# Antibody variants against the lysozyme inhibitor LprI

A helical surface rich in charged side chains poses a chemical problem: a binder must displace water from those groups and offer them new partners, while also fitting the nonpolar residues between them. The site considered here, on a lysozyme inhibitor LprI N-terminal domain-containing protein from Erwiniaceae, was of this kind.

Target sequence: MDPKIVKKEADTDMTQQSVKANLQQEMLDRCEKELDALKTVSPENYRSRMTAFSELMAAANQYATIRNEMDERTTSTVDALYQYRTSRICAGISWILLKALSENGEGHR

Starting antibody Fv: VH: EVQLVESGGGLVQPGRSLRLSCTASGFTLNGYPISWVRQAPGKGLEWVAEIIKLRRHPHTEYAESVKGRFTISRDDSKSIVYLQMNSLRTEDTALYYCTRAGILDDFETLKGYLYMDVWGKGTTVTVSS VL: DIQMTQSPSSVSASVGDRVTITCRASQSIGSNLNWYQQKPGKAPKLLIYAANLLQSGVPSRFSGSGSGTDFTLTISSLQPEDFASYFCQQDYRTPYTFGGGTKVEME

A model of the two together, with the target as the first chain:
């Protein structure tokens, strides 16, 4: 096996993992900014959505403290679960924000 | 064991400043709403301020009676939440509690619930001439 | 701001009595209501959250009911350790506001 080929594949995997991590952070940054905007645009939904995001972060942080003691199959599944829950919460925030901005654009009232 | 310990209370004159500290142990601050709640002698409870840091920056809220005078902040490296109290008035005299909220998100109704499930013992602030 | 009106302000009762405390919100808060117990010289202790959910470790003689604007805390059979003050609190929006409190005292 050519050592250069093996090294190149490993470097590619690390680069792809770096890109995924950056995209996840960018999604979460946008999500948090959109949540902040709800505070002004839709205060009644802001509290509820802040609560949902808060619960998810608290649970994720608790999981992180025990993750290293779990087997890889379990951590892979739980990681995917948290990624899904995060994406759904953030999509919900974006949708609520869009709806509220549409109503404000219509609401001369 | 989940625990909150307040410190920094004392006797101060009106117009002066005081900083309270709330030291958290047994849990990670990130993701949990932390509040200050005060109780004047022989009176009820009044929510003062809330801080939550989800990821990057803290989200803060204040009661109208303290807005502009009090600042809630945190030091993640020490697991401490602060309440900086400026321009103190006699009506700020109270026992100040630090609280952590438990969180429930009801998936079926899309409603979130916050309930203060951990309280410290409080630290006394007395503002008088 | 959402005002929470709690009544009565005090009640005299004996061990074994059924005690009912009410809390009214100035606008609908759904089920976003919590109940706390506070004994003299102690921090408040959570009893009920989400209007009717019993906190872990709280005796089943405590129950909560209501939604919207009208809420009730009930102690089905008062015990000696239940002489305390009780506060409702809404978590629907900031500022989170508390009721004025109800002091349950020995008759």
């Amino acid at each position: 096996m050519d050592p250069k080929i093996v090294k190149k594949e490993a470097d590619t995997d690390m680069t792809q993992q770096s890109v995924k991590a950056n995209l996840q952070q960018e999604m979460l940054d946008r999500c948090e900014k959109e949540l902040d905007a709800l505070k002004t645009v839709s205060p009644e939904n802001y509290r509820s959505r802040m609560t949902a995001f808060s619960e998810l972060m608290a649970a994720a942080n608790q999981y992180a403290t025990i993750r290293n003691e779990m087997d890889e199959r379990t951590t892979s599944t739980v990681d995917a679960l948290y990624q899904y829950r995060t994406s759904r919460i953030c999509a919900g925030i974006s949708w609520i924000l869009l709806k509220a901005l549409s109503e404000n654009g219509e609401g001369h009232r | 064991e989940v625990q909150l310990v307040e410190s920094g209370g004392g006797l101060v004159q009106p117009g002066r400043s005081l900083r309270l500290s709330c030291t958290a142990s047994g849990f990670t601050l990130n993701g949990y709403p932390i509040s200050w709640v005060r109780q004047a002698p022989g009176k009820g409870l009044e929510w003062v301020a809330e801080i939550i840091k989800l990821r990057r920056h803290p989200h803060t809220e204040y009661a109208e009676s303290v807005k502009g005078r009090f600042t809630i902040s945190r030091d993640d490296s020490k697991s401490i939440v602060y309440l900086q109290m400026n321009s103190l008035r006699t009506e700020d005299t109270a026992l100040y509690y630090c609280t952590r909220a438990g969180i429930l998100d009801d998936f079926e109704t899309l409603k979130g619930y916050l309930y203060m499930d951990v309280w410290g013992k409080g630290t006394t602030v007395t503002v008088s001439s | 701001d959402i005002q929470m009106t709690q009544s009565p302000s005090s009640v005299s009762a004996s061990v074994g009595d059924r005690v009912t405390i009410t809390c009214r919100a100035s606008q609908s808060i759904g089920s976003n209501l919590n109940w706390y117990q506070q004994k003299p010289g102690k921090a408040p202790k959570l009893l009920i959250y989400a209007a009717n959910l019993l906190q872990s470790g709280v005796p089943s003689r405590f129950s909560g009911s209501g939604s919207g604007t009208d809420f009730t805390l009930t102690i089905s059979s008062l015990q000696p350790e239940d002489f305390a003050s009780y506060f409702c609190q809404q978590d629907y929006r900031t500022p989170y506001t508390f009721g004025g409190g109800t002091k349950v005292e020995m008759e």

All structures and effects on binding were computational judgments of the interface, and none was measured. Heavy- and light-chain residues carry the prefixes H: and L:, target residues carry none, and numbering runs sequentially along each chain. Each round was compared with the parent, the best design up to that point.

1. The swap H:H57S replaced a CDR-H2 histidine that lay against E32 and hydrogen-bonded to D36. Predicted binding went down sharply, and the parent was kept. The variant could not be placed reliably on the target, suggesting that this parent depended on the histidine's hold on the two acids.

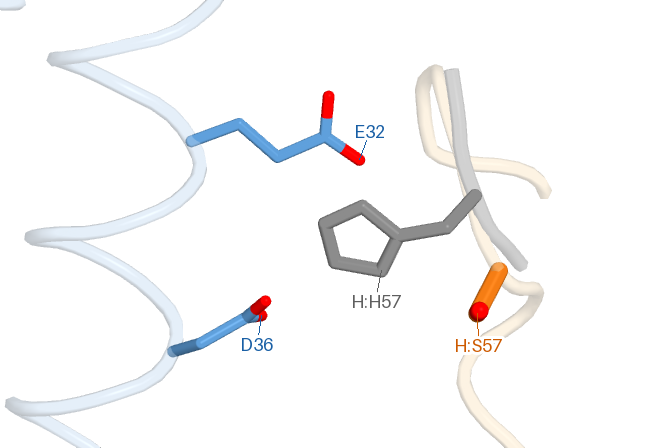
H:H57S near E32 and D36, with the old side chain in gray, the new one in orange and target residues in blue. Here and below, any dashes link polar atoms that lie close in one sampled model; the description keeps to bonds found in a majority of the models.

2. L:Y96L replaced a CDR-L3 tyrosine that hydrogen-bonded to R47. The variant, modelled in complex with the target, was seemingly a stronger binder and became the parent. Leucine only grazed R47, but L:D91 gained a backbone hydrogen bond with that arginine and H:L114 met T51, while some heavy-chain packing on M50 and D29 was lost. The smaller side chain may have let the neighbouring loops settle around R47.

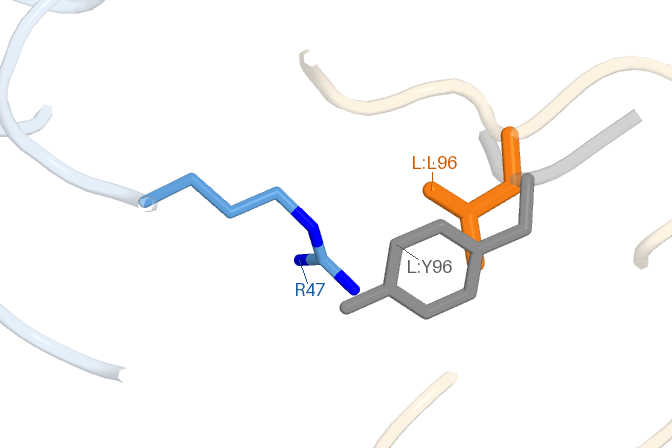
L:Y96L beside target residue R47.

3. H:F107S removed a CDR-H3 ring that rested on R88. The swap was worth a look, because it was predicted to leave binding about the same; the parent stayed. Serine scarcely reached R88, so the ring's contact probably contributed little.

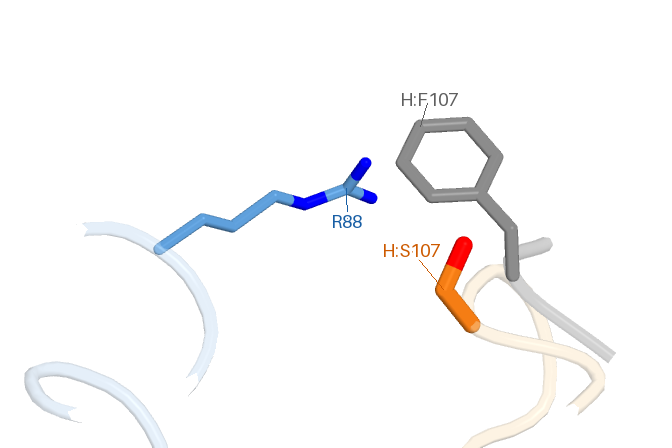
H:F107S beside target residue R88.

4. H:R55Y replaced a CDR-H2 arginine that formed a salt bridge with D29, hydrogen-bonded to Q25 and touched L28, F53 and M57. What happened to predicted binding was that it went up, and the swap was carried forward. Tyrosine lay against L28 and D29 and made a backbone hydrogen bond with E32, while H:H57 also gained contacts with E32. Better seating of the loop may have outweighed the lost charge, especially as H:R56 still paired with D29.

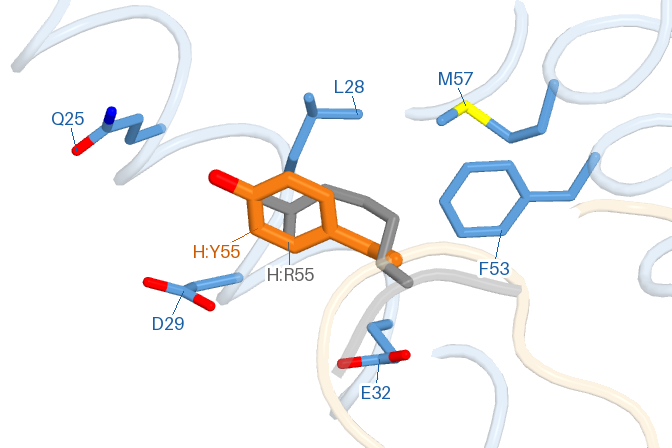
H:R55Y among target residues Q25, L28, D29, E32, F53 and M57.

5. H:I103L altered a CDR-H3 isoleucine nestled against T51, S54 and E55. The modelled variant was seemingly a weaker binder and was set aside. Leucine touched the same three residues, but H:D105 lost its packing on E55 and L:D91 its bond with R47, although H:Y55 reached Q25. Moving the side-chain branch one carbon outward perhaps disturbed the surrounding fit.

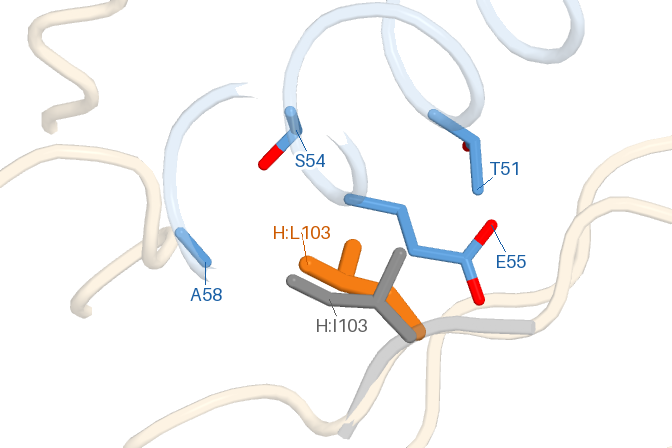
H:I103L with target residues T51, S54, E55 and A58.

6. H:E50W + H:L110E + H:Y113R changed a CDR-H2 glutamate paired with R47, a CDR-H3 leucine that touched R49 and made backbone hydrogen bonds with S48 and R49, and a tyrosine that brushed T51. The combination was predicted to impair binding severely and was dropped. No dependable arrangement of the complex emerged. Trading the R47 salt bridge for a bulky ring was one plausible cause, but the three effects could not be separated.

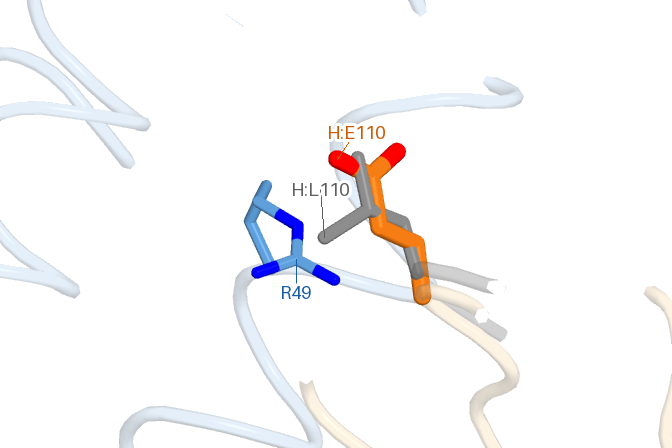
H:L110E, one of the round's three swaps, with target residue R49.

7. H:G31T + H:R56K + H:I103L involved all three heavy-chain loops. The glycine had a backbone hydrogen bond with S54, the arginine engaged Q25, D29 and E32, and the isoleucine touched T51, S54 and E55. Computed binding fell steeply, and the parent was retained. Threonine added packing on M57 and A58, lysine kept the D29 salt bridge but lost Q25, and leucine lost T51. The bond between H:N30 and N61 also disappeared. H:I103L had been unfavourable alone, but the larger drop could not be assigned to any one swap.

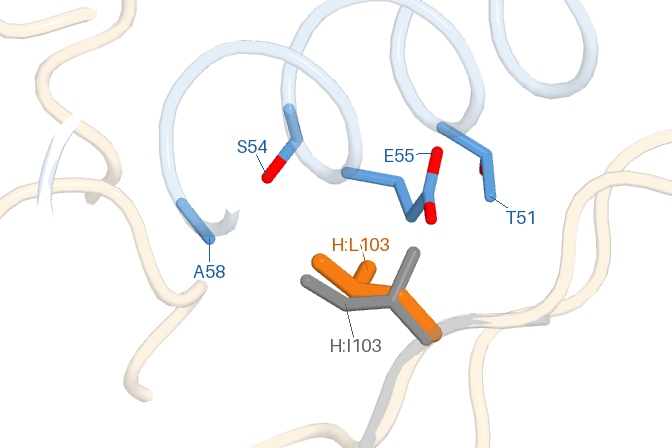
H:I103L, from the triple swap, with target residues T51, S54, E55 and A58.

8. H:H57S was tried on the current parent, where the histidine had packing and a backbone hydrogen bond with E32, but no bond to D36. Modelled with the target, the variant seemed no different as a binder and was not adopted. Serine preserved the backbone bond. The contrast with round 1 suggested that the intervening swaps had made the loop less reliant on this side chain.

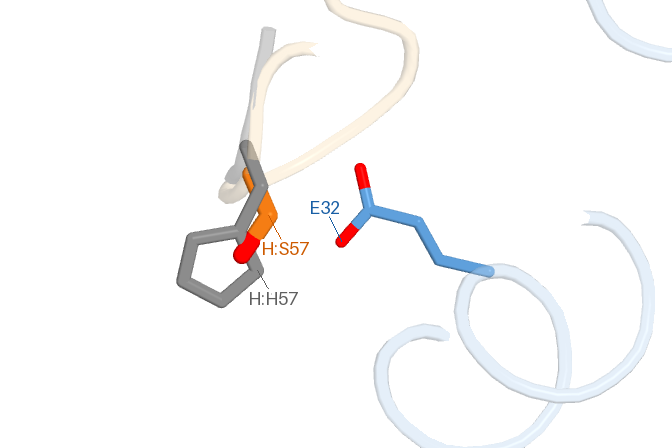
H:H57S beside target residue E32.

9. H:Y55G + H:L110M + H:L114F replaced the tyrosine lying on L28 and D29, the leucine engaging S48 and R49, and a second CDR-H3 leucine resting on M50 and T51. The set was worth a look, because it improved predicted binding, and all three swaps entered the parent. Glycine kept only the backbone bond with E32, methionine reached I96 but lost the backbone bond with R49, and phenylalanine spread across R47, M50, T51 and S54. Among other shifts, H:H59 gained contacts with E32 and M50. Broader nonpolar packing was a likely reason, though this round alone could not apportion credit.

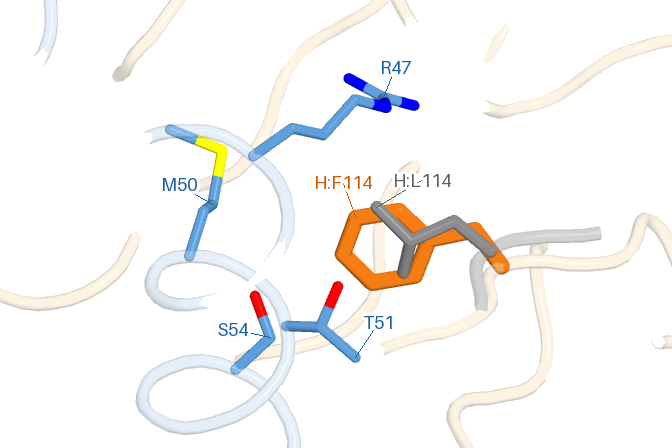
H:L114F, one of the round's three swaps, with target residues R47, M50, T51 and S54.

10. H:F114H exchanged the ring covering R47, M50, T51 and S54 for a smaller, polar one. What happened to predicted binding was that it went far down, so phenylalanine stayed. Histidine touched and hydrogen-bonded to R47 and T51 but lost M50 and S54. The new bonds probably repaid neither the lost packing nor the cost of taking a polar ring out of water.

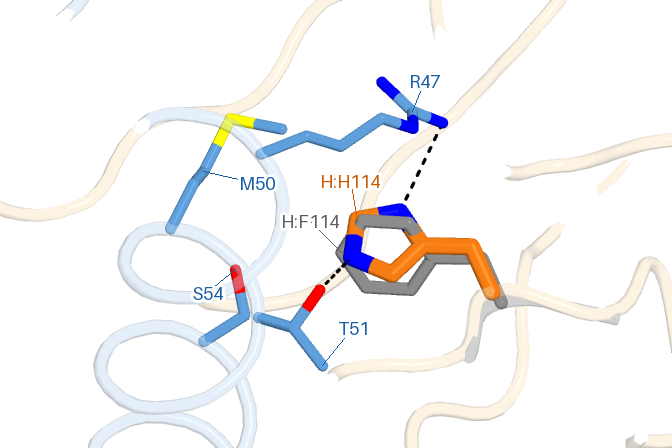
H:F114H with target residues R47, M50, T51 and S54.

11. H:M110L reverted the methionine that touched R49 and I96 and had a backbone bond with S48. In the modelled complex the variant seemed an equivalent binder, and the parent was unchanged. Leucine gave up I96 and recovered the backbone bond with R49, apparently an even trade.

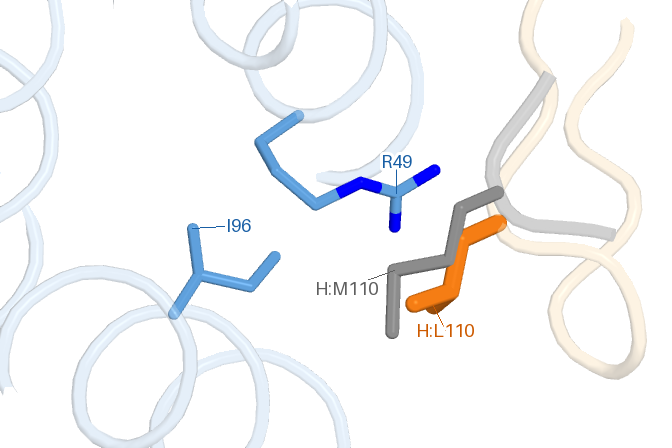
H:M110L with target residues R49 and I96.

12. H:I52L altered a CDR-H2 isoleucine in contact with M50. The swap did not appreciably move predicted binding and was not kept. Leucine also met M50, and H:N30 regained its backbone bond with N61. This position appeared to accept either branching pattern.

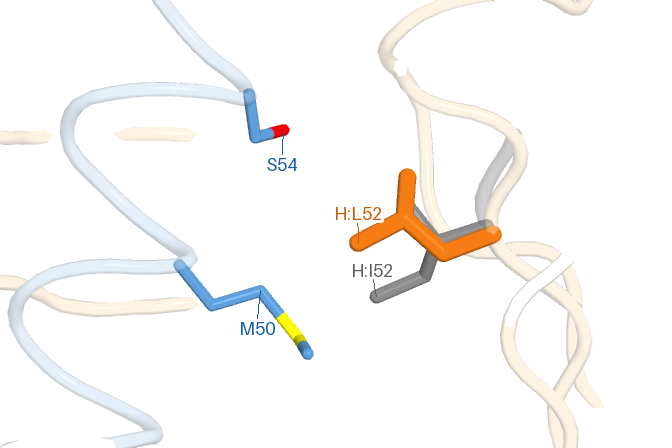
H:I52L with target residues M50 and S54.

13. H:F114L restored leucine where phenylalanine spanned R47, M50, T51 and S54. Predicted binding went down, and the parent stood. Leucine held only T51, and H:H59 lost M50, H:D105 lost T51 and H:R56 lost its packing on D29. By isolating one swap from round 9, this reversal indicated that phenylalanine had contributed, probably through its larger surface.

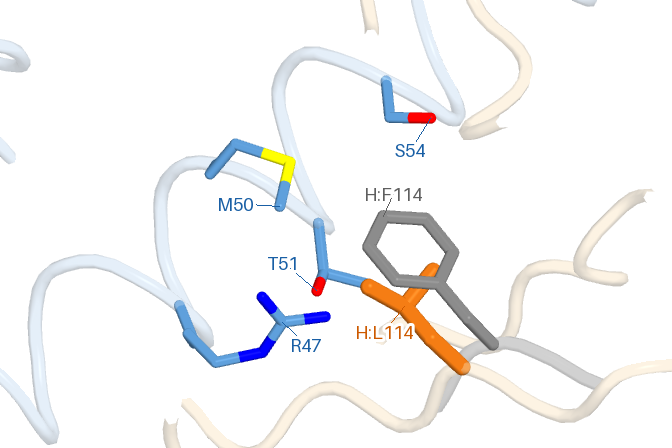
H:F114L with target residues R47, M50, T51 and S54.

14. H:G112S added a side chain to a CDR-H3 glycine in glancing contact with S48 and T51. The modelled variant was seemingly a far weaker binder and was discarded. Its position on the target was too uncertain for contacts to explain the loss. Serine may have been too large for the space, or the loop may have needed backbone angles that suit glycine.

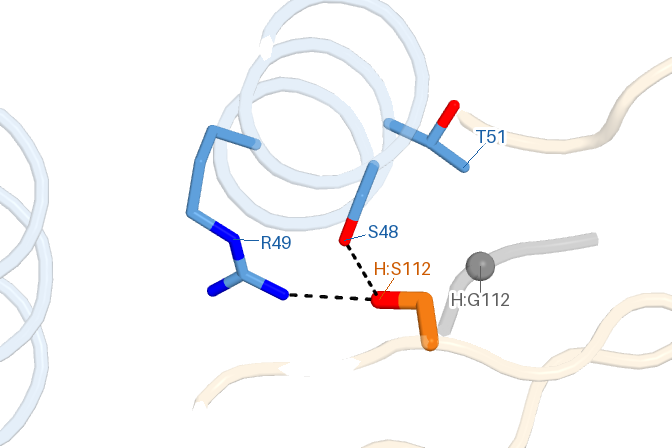
H:G112S with target residues S48, R49 and T51.

The best design overall came from round 9. It differed from the start by L:Y96L + H:R55G + H:L110M + H:L114F and was predicted to bind far better, with a confidently modelled interface.

Final sequence: VH: EVQLVESGGGLVQPGRSLRLSCTASGFTLNGYPISWVRQAPGKGLEWVAEIIKLGRHPHTEYAESVKGRFTISRDDSKSIVYLQMNSLRTEDTALYYCTRAGILDDFETMKGYFYMDVWGKGTTVTVSS VL: DIQMTQSPSSVSASVGDRVTITCRASQSIGSNLNWYQQKPGKAPKLLIYAANLLQSGVPSRFSGSGSGTDFTLTISSLQPEDFASYFCQQDYRTPLTFGGGTKVEME

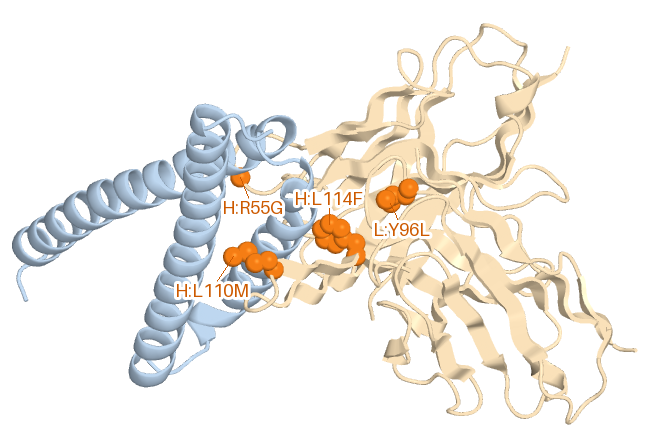
The final complex, with the target in pale blue, the binder in pale orange and side chains that differ from the start as orange spheres.

The predictions favoured nonpolar cover over the target's helical stretch from R47 to E55: phenylalanine at H:114, isoleucine over leucine at H:103, either isomer at H:52, and methionine or leucine at H:110. Near R47, they preferred leucine to tyrosine at L:96. Salt bridges surrounded this packing, joining H:E50 to R47, H:D105 to R49, H:R56 to D29 and H:E61 to K39, although none was tested alone. H:55 did not need a positive charge, H:107 did not need a ring, and the value of histidine at H:57 depended on the parent. The changes to avoid, by these predictions, were a polar or smaller residue at H:114, serine in place of glycine at H:112, and the combinations of rounds 6 and 7.